The target is a 4Fe-4S ferredoxin-type domain-containing protein from the Parcubacteria group: MAKYKILHFRDRCIGCGSCVAVCEKYWEMKEDGLSHLKGSKLQKGADETTYELELDDPECNIYAQDVCPVQIIKVKNNN

The starting binder is a nanobody: QVQLVESGGGLVQAGGSLRLSCAASGSVSNILRMGWYRQAPGKQRELVAAINALGYIAYADSVKGRFTISRDNAKNTVYLQMNSLKPGDTAVYYCNLIQLSGGLVYEYWGQGTQVTVSS

Predicted complex (target, then binder):
Amino acid sequence: MAKYKILHFRDRCIGCGSCVAVCEKYWEMKEDGLSHLKGSKLQKGADETTYELELDDPECNIYAQDVCPVQIIKVKNNN
Amino acid sequence: QVQLVESGGGLVQAGGSLRLSCAASGSVSNILRMGWYRQAPGKQRELVAAINALGYIAYADSVKGRFTISRDNAKNTVYLQMNSLKPGDTAVYYCNLIQLSGGLVYEYWGQGTQVTVSS
């Protein structure tokens, strides 16, 4: 099991591209004008869907979390 | 307060072209994204084109290859060049701006400009 989980609540993304600017390795803009976490898997929850990626090192995703103006990118420790 | 003023709409024959402009004025700050949406009678408002602060551009599938969005950062103005217009492009076109100000995200809409494409 990876040490970290990167979460993207894409339904609330505004398409500003700040995450791509600081973390091009993991983030890209898609044709609908919203950002996408490369390699992430869609997780359909009861109330809100997320895109999730597991990593042993969050790398620049820490910066992506910090720069998101609507705070919809989260880096979580799996323990 | 930010005001958005659209111009360039009107009546045009199918196959023709129009260029829309949207100028932002007032307390304009850190613009995150500007774009164009449209709404035809009885339909939901839909994205037409958007450009963000980094220069990334999105288009609706129905306009790709015919419409071009561009931006003049010095004038806080976004443009939509509409070529090969079809009757299905008939709608009110709205300018949209999203900015970061004082750590908060604000969204603004223009009053809209009518585009009518006759066959």

The site spans the target's Ile14–Gly17 loop, helical residues Ser18, Val20 and Ala21, the Met29–Gly33 stretch, and Pro69 and Val70 in another loop. Numbering is sequential along each chain, without antibody conventions. All structures and binding outcomes here are computed predictions, not experimental measurements. Each variant is built on, and compared with, the best design so far, called the working design.

## Variant 1: A58Y/V105P

The binder's Ala58, in CDR2, grazes target Glu31–Gly33, while Val105, in CDR3, rests against target Ile14, Pro69 and Val70. Predicted affinity falls sharply, and the edits are dropped. No reliable complex emerges. Tyrosine may crowd the interface, or proline may distort CDR3.

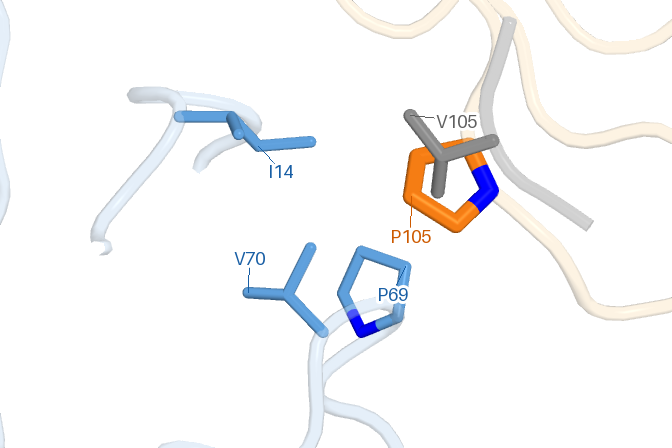
V105P beside Ile14, Pro69 and Val70, with the old side chain gray, the new one orange and target residues blue. Throughout, dashed lines are the polar contacts of just the one model drawn; the text counts only contacts that most of the models share.

## Variant 2: A53L/Y56F

In CDR2, Ala53 only brushes target Cys16, and Tyr56 lies against target Met29. Predicted affinity rises, and both edits enter the working design. Leu53 now presses on Cys16, and Phe56 meets Lys30 as well as Met29. Elsewhere, binder Leu54 reaches target Val20, and binder Asp61 no longer sits near the similarly charged target Glu31. Better nonpolar contact and less repulsion could both contribute, though neither edit is isolated.

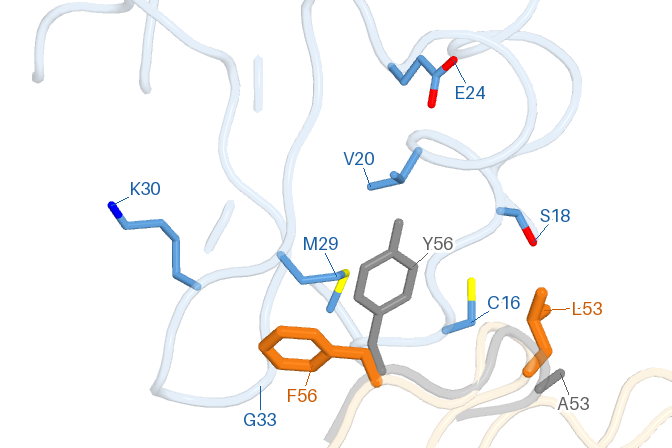
A53L/Y56F near target Cys16, Met29 and Lys30.

## Variant 3: N52M/L54H

The binder's Asn52, in CDR2, hydrogen-bonds to the backbone of target Gly15 and Cys16 and rests against Cys16. Leu54 covers target Gly17 and Val20. A large fall in predicted affinity rules the pair out. The binder's placement becomes uncertain, perhaps because methionine cannot replace asparagine's hydrogen bonds or because histidine is too polar for its surroundings.

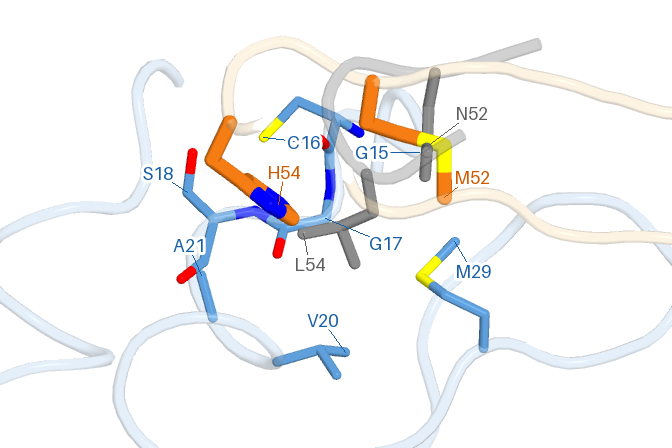
N52M/L54H near target Gly15, Cys16, Gly17 and Val20.

## Variant 4: F56I

The binder's Phe56 lies across target Met29 and Lys30. With isoleucine there, predicted affinity falls steeply, so phenylalanine stays. No dependable binding geometry is found. Both residues are hydrophobic, which suggests that the ring's reach and flat shape matter.

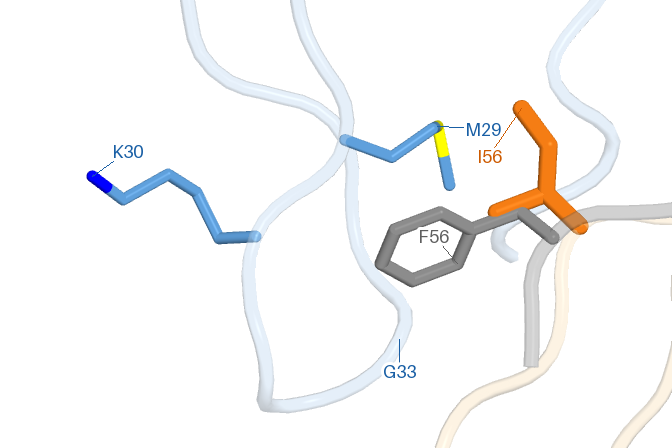
F56I with target Met29, Lys30 and Gly33.

## Variant 5: L32F

Leu32, in CDR1, touches target Cys16 and Pro69. This edit lowers predicted affinity greatly and is discarded. The complex cannot be modelled with confidence. A rigid ring may fit poorly where leucine bridges these target loops.

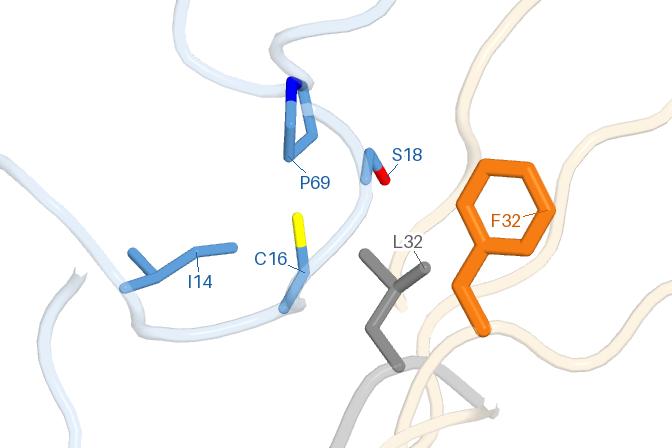
L32F near target Ile14, Cys16 and Pro69.

## Variant 6: V28I/I98Y

Val28, in CDR1, has no persistent target contact, while Ile98, in CDR3, leans on target Ile14. The pair raises predicted affinity and is carried forward. Ile28 also lacks a steady contact, and Tyr98 still meets Ile14. The ring may cover that side chain better, but an indirect contribution from Ile28 cannot be excluded.

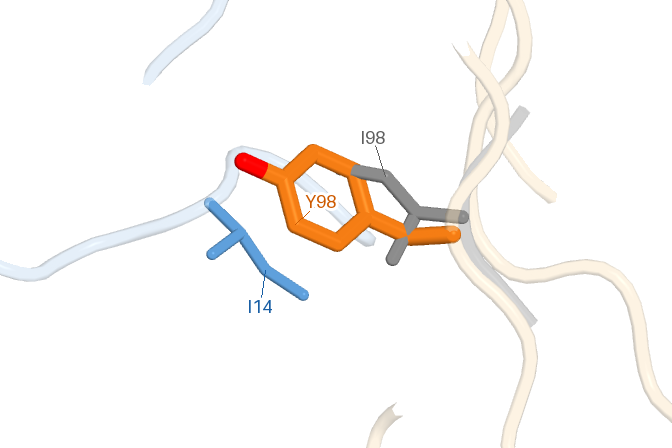
I98Y beside target Ile14.

## Variant 7: L100F

Leu100, in CDR3, skims target Pro69. Predicted affinity is essentially unchanged, and the working design keeps leucine. Phe100 settles against Pro69, and binder Val105 regains a contact with target Ile14. These added contacts bring no evident benefit, for reasons that remain unclear.

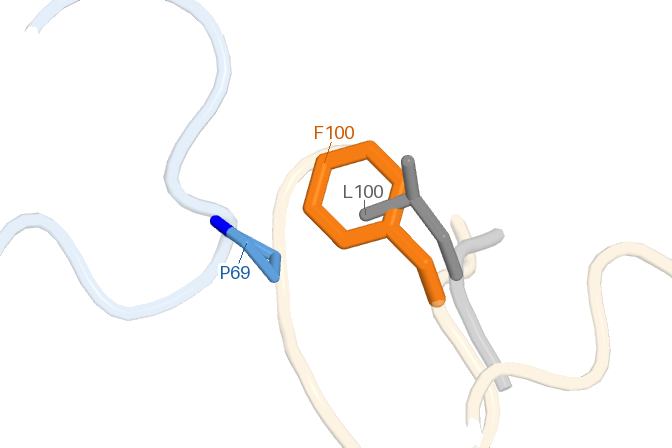
L100F beside target Pro69.

## Variant 8: N52M/F56R

Binder Asn52 bonds to the backbone of target Gly15 and Cys16, and Phe56 contacts target Met29 and Lys30. Predicted affinity falls far below that of the working design, which stands. No trustworthy arrangement results. Methionine lacks the amide for those bonds, while arginine replaces a ring with a positive charge near Lys30. Either could be responsible.

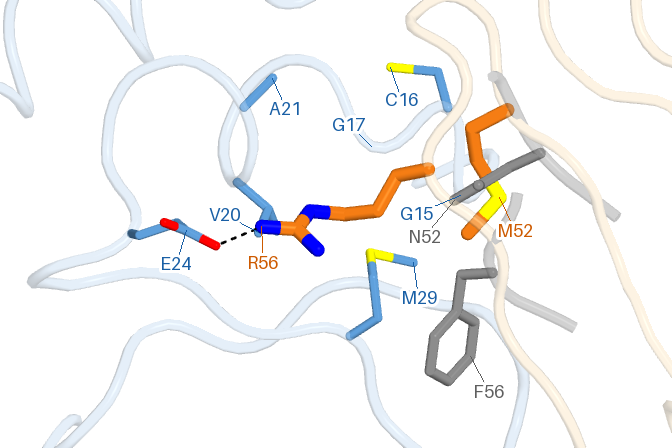
N52M/F56R near target Gly15, Cys16 and Met29.

## Variant 9: L54I

In the working design, Leu54 touches target Gly17, Val20 and Ala21. Changing it to its isomer raises predicted affinity, and the edit is kept. Ile54 retains Gly17 and Val20 but leaves Ala21, so broader contact is not the explanation. Branching closer to the backbone may give a snugger fit or steady CDR2.

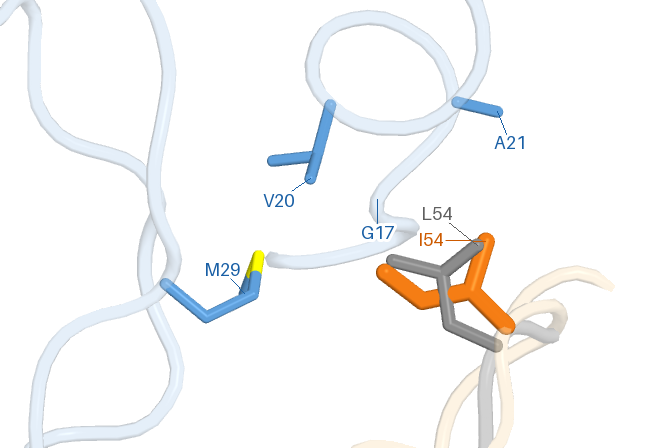
L54I with target Gly17, Val20 and Ala21.

## Variant 10: Y98L/V105F

In CDR3, Tyr98 rests on target Ile14, and Val105 on target Pro69 and Val70. Predicted affinity falls, and neither edit is retained. Leu98 still touches Ile14, Phe105 adds Ile14 to valine's partners, and binder Leu53 reaches target Ser18. The contacts do not explain the decline, though a preference for tyrosine at 98 would agree with variant 6.

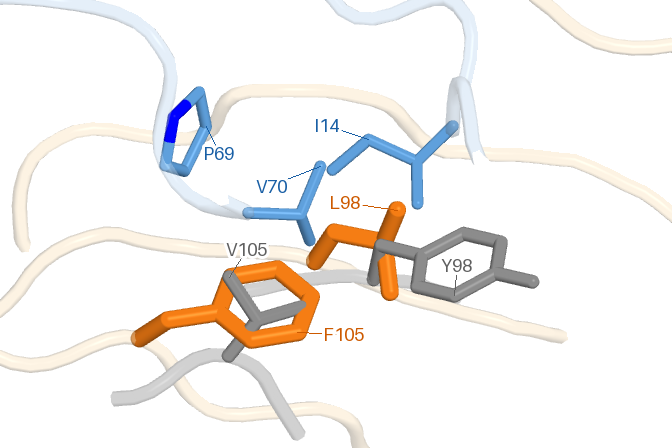
Y98L/V105F with target Ile14, Pro69 and Val70.

## Variant 11: L32S/L53I

Binder Leu32 spans target Cys16 and Pro69, and Leu53 also contacts Cys16. The result is a steep fall in predicted affinity, and both leucines stay. Ser32 merely grazes Ile14 and Cys16. Ile53 forms a main-chain hydrogen bond with the Cys16 backbone and touches target Gly17 and Ser18, while binder Leu100 meets Pro69. Losing leucine's fit at 32 plausibly outweighs these additions, although Ile53 may carry its own cost.

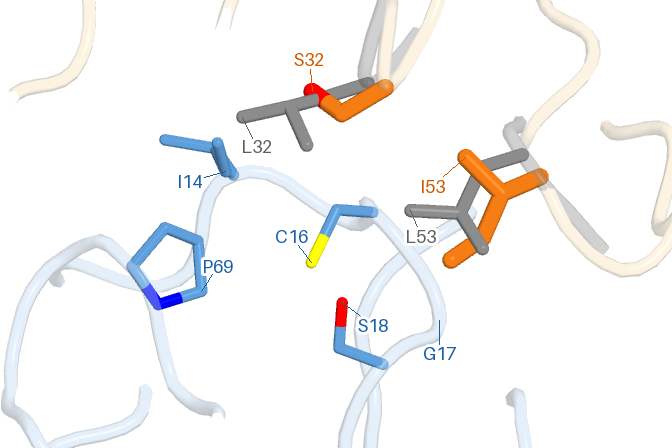
L32S/L53I near target Cys16, Gly17, Ser18 and Pro69.

## Variant 12: L32Y/F56H

The binder's Leu32 sits against target Cys16 and Pro69, and its Phe56 against target Met29 and Lys30. Predicted affinity falls heavily, leaving the working design as it is. Tyr32 keeps leucine's partners, whereas His56 holds Met29 but loses Lys30. The smaller, more polar ring at 56 may cover less surface, and tyrosine may share phenylalanine's apparent misfit at 32.

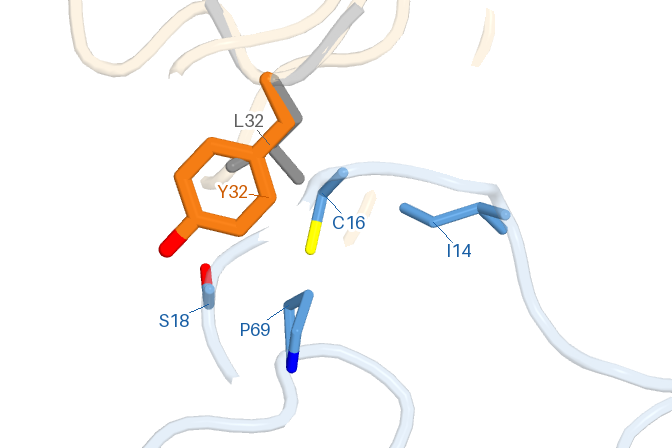
L32Y near target Ile14, Cys16 and Pro69.

## Variant 13: N52Q/Y59E

In CDR2, Asn52 hydrogen-bonds to the target's Gly15–Cys16 backbone, and Tyr59 lightly touches target Glu31. The pair is set aside after a large fall in predicted affinity. The model finds no convincing way to seat the binder. Glutamine keeps the amide but may hold it too far out, and Glu59 could repel Glu31.

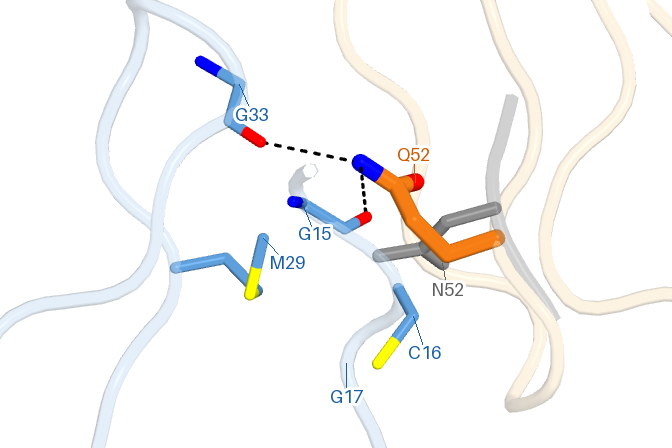
N52Q near target Gly15, Cys16 and Gly17.

## Variant 14: I54F/Y59R

Binder Ile54 contacts target Gly17 and Val20, while Tyr59 brushes target Glu31. Predicted affinity falls markedly, so neither edit is adopted. Phe54 touches Gly17, Ser18 and Ala21 but loses Val20, and binder Leu53 loses target Cys16. Arg59 only brushes Glu31, despite their opposite charges. The bulky ring may displace CDR2, though losing Tyr59 could also matter.

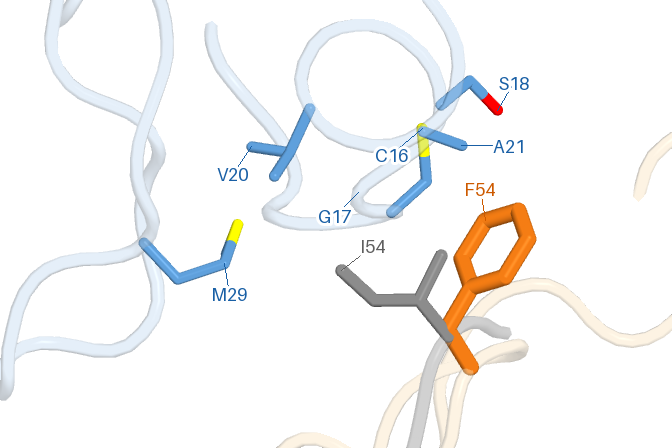
I54F with target Gly17, Ser18, Val20 and Ala21.

## Variant 15: N52M/L53V

Binder Asn52 bonds to the backbone of target Gly15 and Cys16, and neighboring Leu53 lies against Cys16. Here predicted affinity falls sharply, and the working design is unchanged. The docking is left unresolved. Lost hydrogen bonds are a likely cause, and the shorter valine may also struggle to reach Cys16.

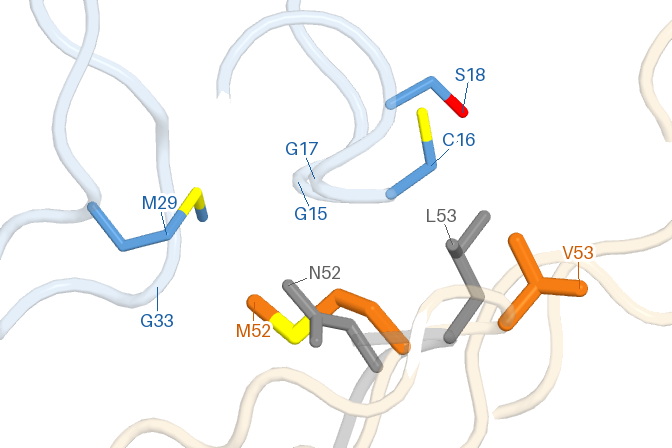
N52M/L53V near target Gly15, Cys16 and Ser18.

## Variant 16: R33I

Arg33, in CDR1, hydrogen-bonds to the backbone of target Ile14. Replacing it brings a large fall in predicted affinity, so arginine remains. Ile33 lies against target Ile14, Gly15 and Cys16, but the bond is gone. Nonpolar contact seems a poor substitute where the target's backbone offers a polar partner.

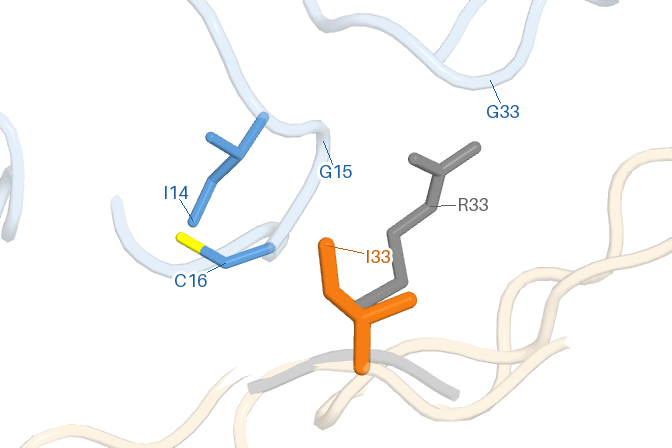
R33I with target Ile14, Gly15 and Cys16.

## What the target asks of a binder

The best design is variant 9, carrying V28I/A53L/L54I/Y56F/I98Y: QVQLVESGGGLVQAGGSLRLSCAASGSISNILRMGWYRQAPGKQRELVAAINLIGFIAYADSVKGRFTISRDNAKNTVYLQMNSLKPGDTAVYYCNLYQLSGGLVYEYWGQGTQVTVSS

Its predicted affinity is far above that of the starting nanobody, and its interface is modelled with confidence.

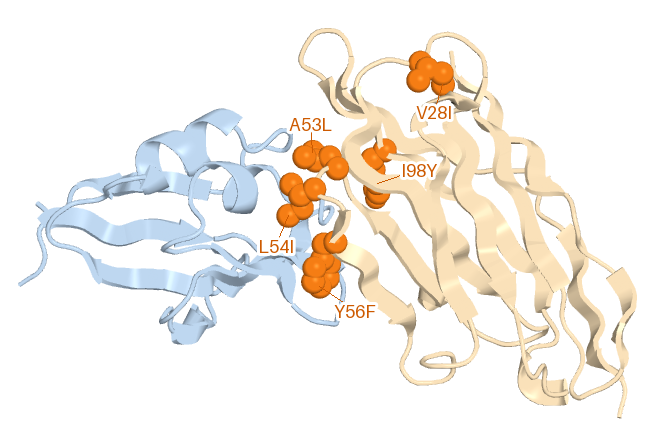
The whole final complex, with the target pale blue, the binder pale orange and side chains that differ from the start as orange spheres.

The predictions favor hydrogen bonds to the target's Ile14–Cys16 backbone, supplied by binder Arg33 and Asn52. Every replacement of either fares much worse, although Asn52 is never edited alone.

Around these bonds, they favor nonpolar side chains of particular shapes. The binder's Leu32 bridges Cys16 and Pro69, Leu53 meets Cys16, and Ile54 covers Gly17 and Val20. Its Phe56 ring lies over Met29 and Lys30, Tyr98 rests on Ile14, and Val105 on Pro69 and Val70. Framework Lys64 adds a salt bridge to target Glu31, whose contribution is untested.

The predictions argue against phenylalanine at binder position 32 and isoleucine at 33 or 56. On the weaker evidence of paired edits, they also discourage serine or tyrosine at 32, valine or isoleucine at 53, rings at 54, histidine or arginine at 56, charge at 59, and proline or phenylalanine at 105. Additional contacts alone do not reliably raise predicted affinity at this site, where shape and backbone hydrogen bonding appear to matter more.